# Substitutions in a nanobody against a bacterial plasmid stabilization protein

This site on a bacterial plasmid stabilization protein poses a mixed chemical problem. A strand offers backbone hydrogen bonds among aromatic and basic side chains, while the adjoining helices set hydrophobic residues beside glutamates. A nanobody has to cover the nonpolar surface while compensating the polar groups it shields from water.

Target sequence: MKNGYKVFWTQNALDELSRTIEYLENNFTEKELKKLAQKLEDTIEVISKSPTIYPNADSKKIYKAIILKFNTLYYRIKDNNIEILSFFSNRQNPGKRKI

Starting nanobody: EVQLVESGGGLVEAGGSLRLSCVASGLTLYPSHLAWFRQVPGQEREFVSHISALSGSTYYADSVKGRFTISRDNAKNAMYLQMNELKPDDTAVYYCAASDSSSSTLTSVSDADFWGQGTQVTVSS

Predicted structure:
């Protein structure tokens, strides 16, 4: 199926995802980890089909989608693709966000 | 550069089992959808099984459901296909496939961005 934008992750976003997975594995159950993974996957599907459905972040070119209250996915539209810039923990200081 | 390498094919009698492996390099498999396809000479590649990028949700073609099990090991950058109760109709070259997009479901040949070279599975009656 080709209805939608391809979705790519920056290295920063992948690093943040990896750290989040490690945190959840050390502090939460397998069920909670799977719930986050499923919600993130569902959200990526929505973004792929309707990239402007979520509100802008601090910039009109960057969008944000909240994942299960605790993480925010930041992305932009680039050359008919979606680029995930950050998967950021909402418990972290906003000044540490690199987008 | 992305490389996918299949292994584990071979000759097996009907009713037997095989386990296929696919190891990737140049692609971090964790945010990518993965799939197995197979091809009989002279026919189009057909979908066998898919495992989703993040949740690990699985999907199977009707012809293999209940007999085949797909899994992935992100730490080893690998995907597996356990094939049980093999039938002569399962004889084919089996291909590992991946997408470089987190949004692709990889249930169609057109969804695949990368392919392995294939591993032959032959099931004798």
């Amino acid at each position: 199926m080709k209805n939608g934008y391809k979705v790519f992750w920056t290295q920063n976003a992948l690093d943040e995802l990896s750290r989040t997975i490690e945190y959840l594995e050390n502090n939460f159950t397998e069920k909670e980890l799977k719930k986050l993974a499923q919600k993130l996957e569902d959200t990526i599907e929505v973004i792929s089909k309707s990239p402007t459905i979520y509100p802008n972040a601090d910039s009109k070119k960057i969008y944000k989608a909240i994942i299960l209250k605790f993480n925010t996915l930041y992305y932009r539209i680039k050359d008919n693709n979606i680029e995930i810039l950050s998967f950021f923990s909402n418990r972290q200081n906003p000044g540490k966000r690199k987008i | 550069e992305v490389q996918l390498v299949e292994s584990g094919g071979g000759l097996v009698e009907a009713g037997g089992s095989l386990r296929l492996s696919c190891v990737a390099s140049g692609l971090t498999l964790y945010p990518s959808h993965l799939a197995w396809f197979r091809q009989v000479p002279g026919q189009e590649r057909e979908f066998v099984s898919h495992i989703s990028a993040l949740s690990g949700s699985t999907y199977y073609a009707d012809s293999v459901k209940g007999r085949f099990t797909i899994s992935r090991d992100n730490a080893k950058n690998a995907m597996y296909l356990q094939m049980n109760e093999l039938k002569p109709d399962d004889t084919a070259v089996y291909y590992c496939a991946a997408s470089d997009s987190s949004s692709s479901t990889l249930t169609s040949v057109s969804d695949a961005d990368f392919w392995g070279q294939g591993t032959q599975v032959t099931v004798s009656s």

All structures and effects here are computed predictions, and none is measured at the bench. Every substitution is in the nanobody.

Mutant 1. p.Ser101Gly + p.Ser102Gly changes two CDR3 serines that hydrogen-bond to the backbone of target Val7. The first also touches target Lys6, and the second target Trp9 and Ile44. Predicted binding is weaker than for the starting design. No reliable binding mode emerges; two glycines may leave the loop too flexible to pair with the strand.

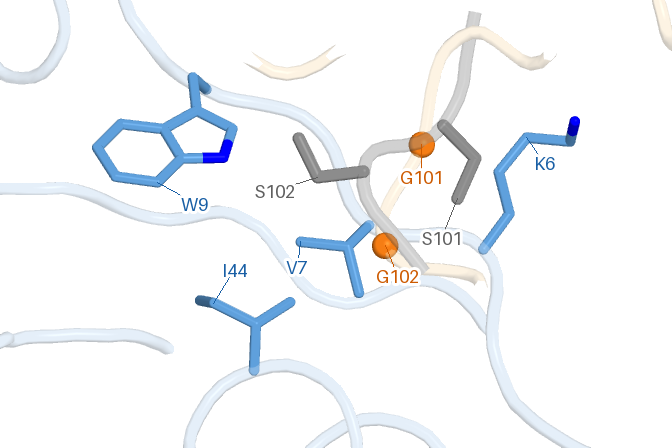
The p.Ser101Gly + p.Ser102Gly site, with old side chains gray, new ones orange, and target Lys6, Val7, Trp9 and Ile44 blue. Each close-up shows one of several predicted models, with close polar atoms joined by dashes; only those that persist from model to model count as bonds in the text.

Mutant 2. p.Ser103Lys replaces a CDR3 serine that rests against target Val7 and hydrogen-bonds to the backbone of target Tyr5. The substitution is predicted to be deleterious. The nanobody's placement becomes uncertain, perhaps because a long, charged side chain fits poorly here.

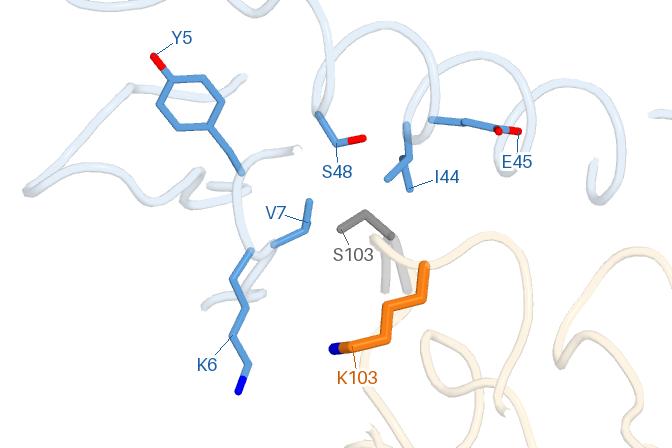
p.Ser103Lys with target Tyr5, Val7, Ile44 and Glu45.

Mutant 3. p.Ser102Gly + p.Asp113His alters the serine that hydrogen-bonds to target Val7 and Trp9, and a CDR3 aspartate salt-bridged to target Lys6. This mutant is predicted to bind worse. Its contacts cannot be assigned with confidence, and losing either the hydroxyl or the charge could be responsible.

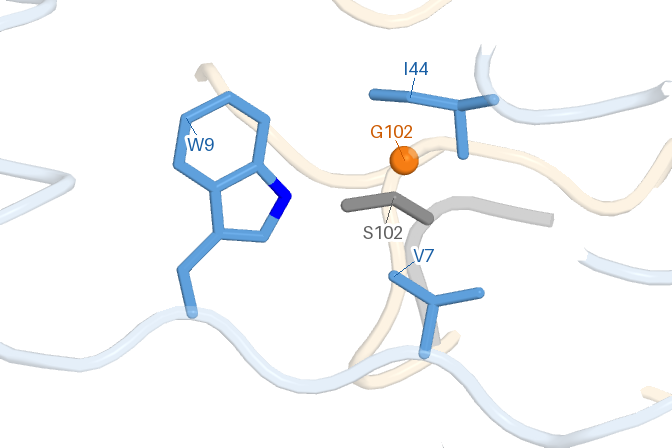
p.Ser102Gly with target Val7, Trp9 and Ile44.

Mutant 4. p.Pro31Phe + p.Ser103Asp replaces the CDR1 proline lying against target Trp9 and Leu14, and the serine beside target Tyr5 and Val7. Predicted affinity is much lower, and the complex is poorly defined. Phenylalanine may crowd the hydrophobic patch, or aspartate may be repelled by nearby target Glu45.

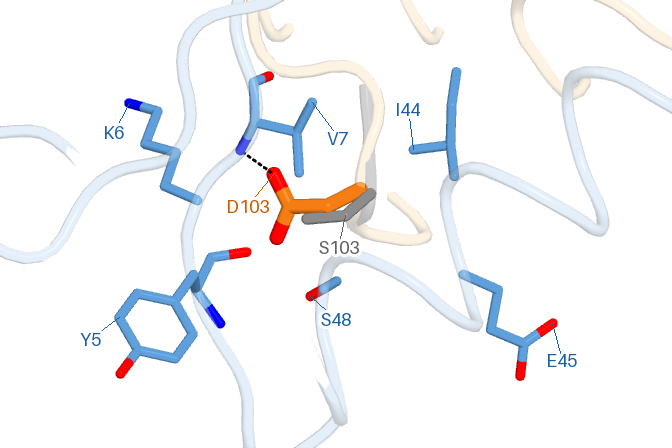
p.Ser103Asp with target Tyr5, Val7, Glu45 and Ser48.

Mutant 5. p.Ser103Gly removes the side chain that meets target Val7 and the Tyr5 backbone. It is predicted to be neutral and is not carried forward. Glycine only grazes target Val7, Ile44, Glu45 and Ser48, while nanobody Leu54 trades target Leu40 for Ala37. The serine's hydrogen bond appears dispensable, so the trouble with lysine probably lies in what it adds.

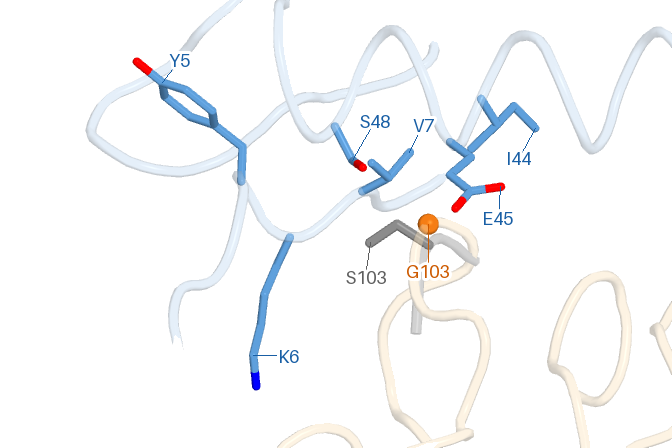
p.Ser103Gly with target Tyr5, Val7, Ile44, Glu45 and Ser48.

Mutant 6. p.Ser102Gly + p.Asp111Glu changes the serine facing target Val7, Trp9 and Ile44, and lengthens a CDR3 aspartate hydrogen-bonded to the backbone of target Met1. The pair is predicted to impair binding and yields no dependable arrangement. All three mutants with Gly102 fare worse, which casts suspicion on it without isolating it.

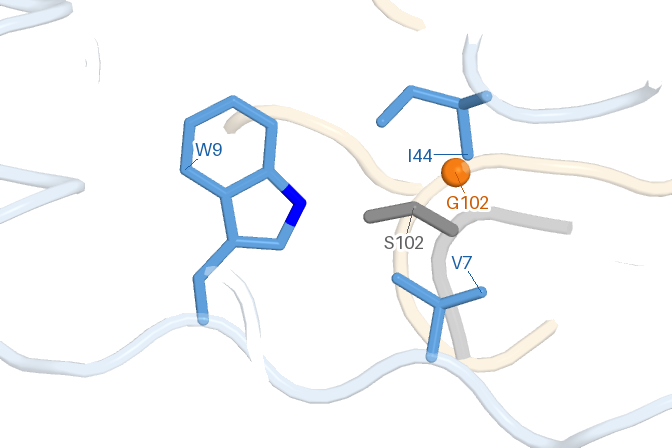
p.Ser102Gly beside target Val7, Trp9 and Ile44.

Mutant 7. p.Asp100Val replaces a CDR3 aspartate that forms a salt bridge with target Lys6 and leans on target Phe8. Predicted binding is essentially unchanged, so the starting design stays. Valine keeps the Phe8 contact without the salt bridge, and nanobody Ser55 loses touch with target Ala37. A negative charge seems unnecessary at position 100.

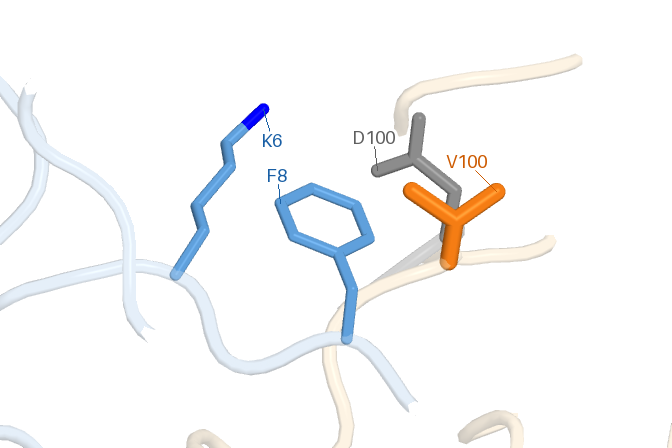
p.Asp100Val with target Lys6 and Phe8.

Mutant 8. p.Ser102Pro changes only the serine that pairs backbone to backbone with target Val7 and hydrogen-bonds to target Trp9. It is predicted to be strongly deleterious, leaving no trustworthy complex. Proline has neither an amide hydrogen nor a hydroxyl and constrains the backbone, so it plausibly disrupts both bonds.

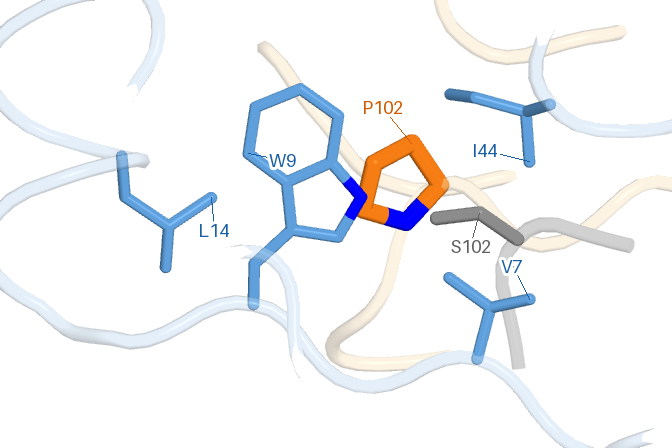
p.Ser102Pro with target Val7, Trp9, Leu14 and Ile44.

Mutant 9. p.Ser55Arg + p.Asp113Trp replaces a CDR2 serine that touches target Ala37 and hydrogen-bonds to target Gln38 and Glu41, along with an aspartate paired with target Lys6. Predicted binding is far weaker. Neither new side chain can be placed reliably; arginine may be too large against the helix, and tryptophan cannot keep the salt bridge.

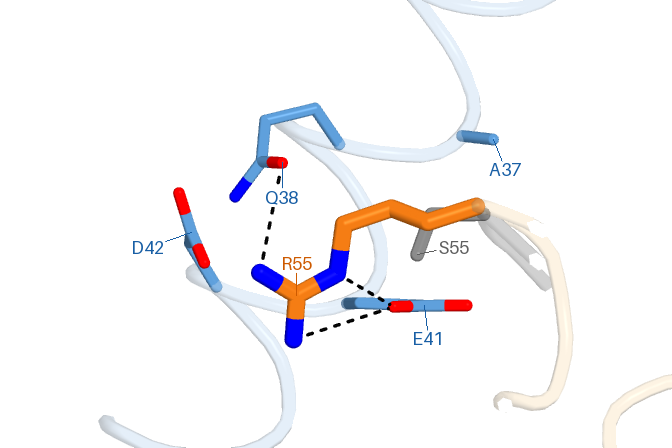
p.Ser55Arg with target Ala37, Gln38, Glu41 and Asp42.

Mutant 10. p.Ser52Asp + p.Ser102Glu puts acids in place of a CDR2 serine hydrogen-bonded to target Glu41 and the serine at target Val7, Trp9 and Ile44. The mutant is predicted to bind much worse, with no convincing orientation. Asp52 may repel target Glu41, while Glu102 would bring bulk and charge into largely nonpolar surroundings.

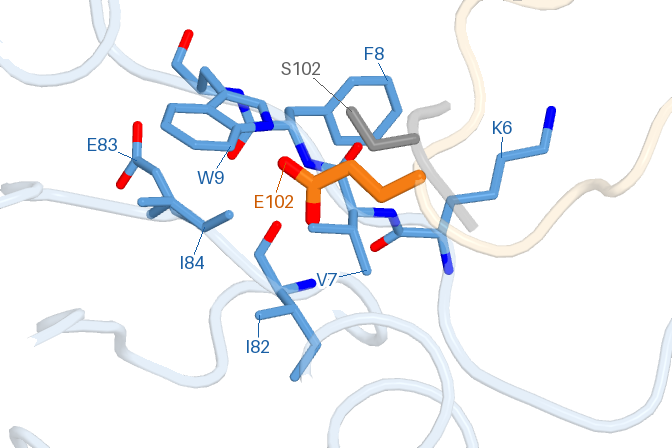
p.Ser102Glu laid onto the earlier design's pose, with target Lys6, Val7, Phe8 and Trp9.

Mutant 11. p.Pro31Trp + p.Asp100Trp replaces the proline on target Trp9 and Leu14 and the aspartate at target Lys6 and Phe8. Predicted affinity is far lower, and the new contacts are uncertain. Both mutants with an aromatic residue at position 31 do badly, suggesting limited room, although each carries a second substitution.

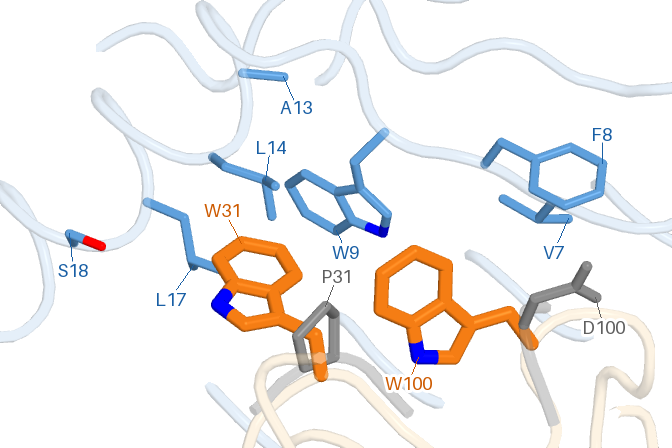
p.Pro31Trp + p.Asp100Trp laid onto the earlier design's pose, with target Phe8, Trp9, Leu14 and Leu17.

Mutant 12. p.Ser52Lys replaces the CDR2 serine that hydrogen-bonds to target Glu41. Predicted binding is stronger, and this becomes the best design so far. Lysine lies against Glu41 without the former hydrogen bond. No salt bridge appears in this structure, but a positive charge probably suits the acidic face of the helix.

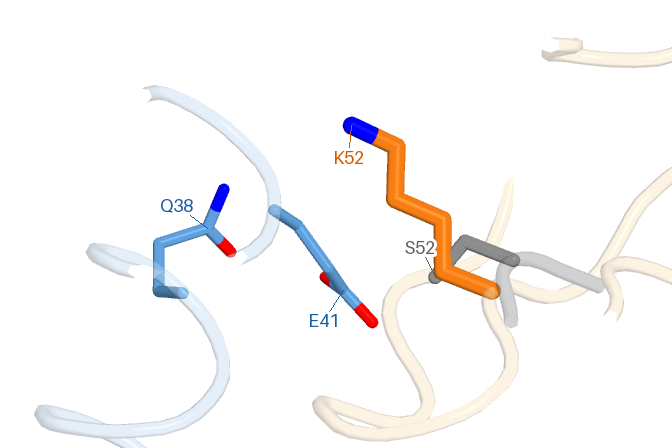
p.Ser52Lys with target Gln38 and Glu41.

Mutant 13. p.Asp100Lys + p.Ser101Asp, made on the Lys52 design, changes an aspartate salt-bridged to target Lys6 and the serine at target Lys6 and Val7. Together they are predicted to improve binding, and both are kept. Lys100 touches target Phe8, while Asp101 retains the serine's contacts and adds a salt bridge to target Lys2. Nanobody Thr28 and Ser103 gain contacts with target Leu14 and Lys2, respectively, while nanobody Ser55 and Asp113 lose theirs with target Ala37 and Lys6. Moving the acid along the loop may better match the target's basic N-terminal segment, though neither substitution can be credited alone.

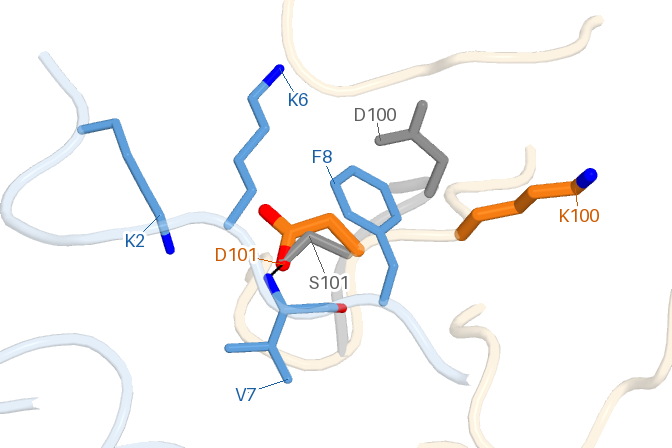
p.Asp100Lys + p.Ser101Asp with target Lys2, Lys6, Val7 and Phe8.

Mutant 14. p.Ser55Lys + p.Ser103His replaces one serine hydrogen-bonded to target Glu41 and another now contacting target Lys2 and Val7. Against the best design so far, predicted binding is much weaker. Yet Lys55 forms a salt bridge with target Asp42, nanobody Lys52 forms one with target Glu41, and His103 hydrogen-bonds to target Glu45 and Ser48. Meanwhile nanobody Leu54 loses its backbone hydrogen bond to target Glu41, and nanobody Ser102 loses a hydrogen bond to the backbone of target Val7. The larger side chains may displace the loops at a cost that their new contacts cannot repay.

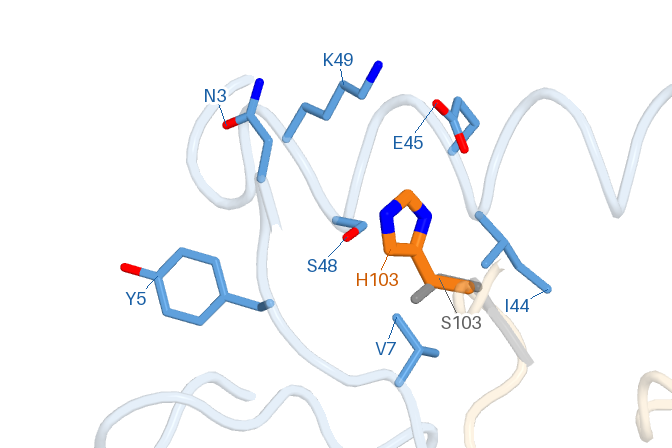
p.Ser103His with target Val7, Ile44, Glu45 and Ser48.

Mutant 15. p.Asp101Ile removes the aspartate that pairs with target Lys2, touches target Lys6 and hydrogen-bonds to the backbone of target Val7. It is predicted to impair binding severely, and the nanobody finds no clear position. A branched hydrocarbon side chain can form neither polar interaction, which suggests that this position needs a polar group.

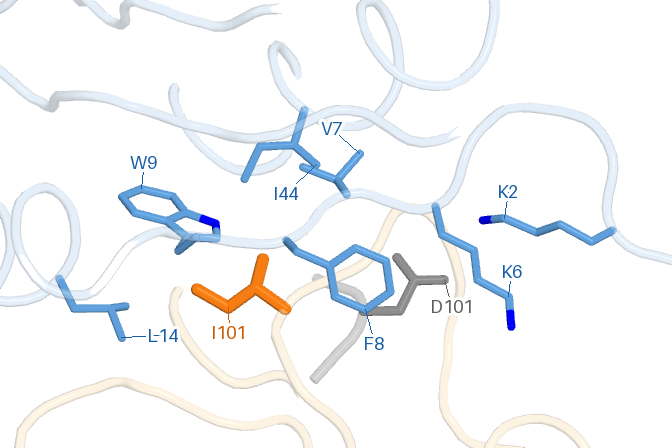
p.Asp101Ile laid onto the earlier design's pose, with target Lys2, Lys6, Val7 and Phe8.

Mutant 16. p.Leu29Asp + p.Ser103Gly changes a CDR1 leucine with no consistent target contact and the serine at target Lys2 and Val7. Predicted affinity is higher than for mutant 13, and both substitutions are carried forward. Asp29 only brushes target Leu14, and Gly103 likewise makes little contact. Nanobody Tyr30, however, leaves target Ile21 to lie against target Trp9 and Leu14 and hydrogen-bond to the Trp9 backbone. Nanobody Thr28 loses target Leu14, and nanobody Asp101 loses its salt bridge to target Lys2. Since p.Ser103Gly is neutral in the starting design, a rearranged CDR1 is a plausible cause, but the background differs and p.Leu29Asp is never tested alone.

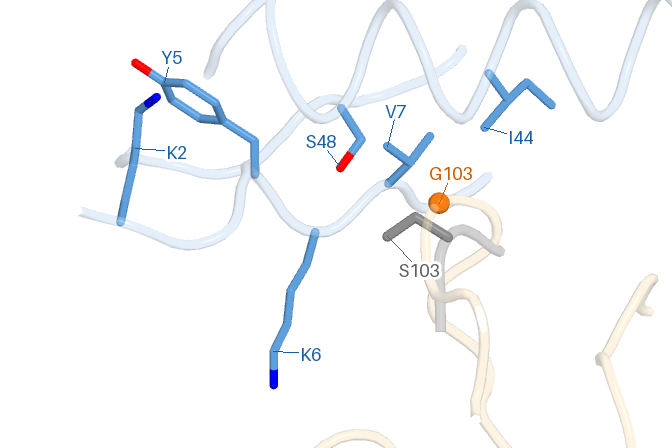
p.Ser103Gly with target Lys2, Val7, Ile44 and Ser48.

The best design overall is mutant 16, carrying p.Leu29Asp + p.Ser52Lys + p.Asp100Lys + p.Ser101Asp + p.Ser103Gly. It is predicted to bind far better than the starting nanobody, with moderate confidence in the modelled interface.

Final nanobody: EVQLVESGGGLVEAGGSLRLSCVASGLTDYPSHLAWFRQVPGQEREFVSHIKALSGSTYYADSVKGRFTISRDNAKNAMYLQMNELKPDDTAVYYCAASKDSGSTLTSVSDADFWGQGTQVTVSS

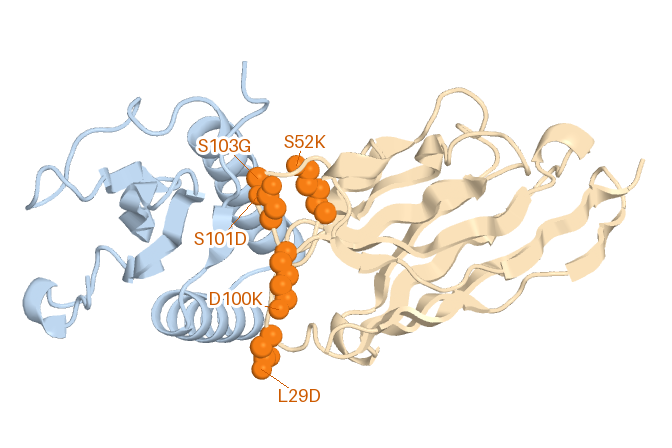
The whole final complex, with the target pale blue, the nanobody pale orange and side chains that differ from the start as orange spheres.

The predictions favor a binder whose CDR3 lies close along the target strand. A compact polar residue at 101 and serine at 102 hydrogen-bond to the backbone of target Val7, with the serine also reaching target Trp9. Position 103 does best with glycine or serine, while position 100 accepts aspartate, valine or, alongside Asp101, lysine against target Phe8.

In CDR2, they favor lysine at 52, which in the final model rests on target Glu41 and forms a salt bridge with target Glu45. The backbones of nanobody Ala53, Leu54 and Ser55 hold Glu41, and Leu54 also covers target Leu17, Ala37 and Leu40. In CDR1, Tyr30 and Pro31 supply nonpolar surface against target Trp9 and Leu14.

The predictions disfavor isoleucine at 101, proline at 102 and lysine at 103. Paired substitutions caution, less certainly, against aromatics at 31, an acid at 52, long basic residues at 55, and glycine or glutamate at 102. Preserving the backbone hydrogen bonds appears to matter more than adding salt bridges.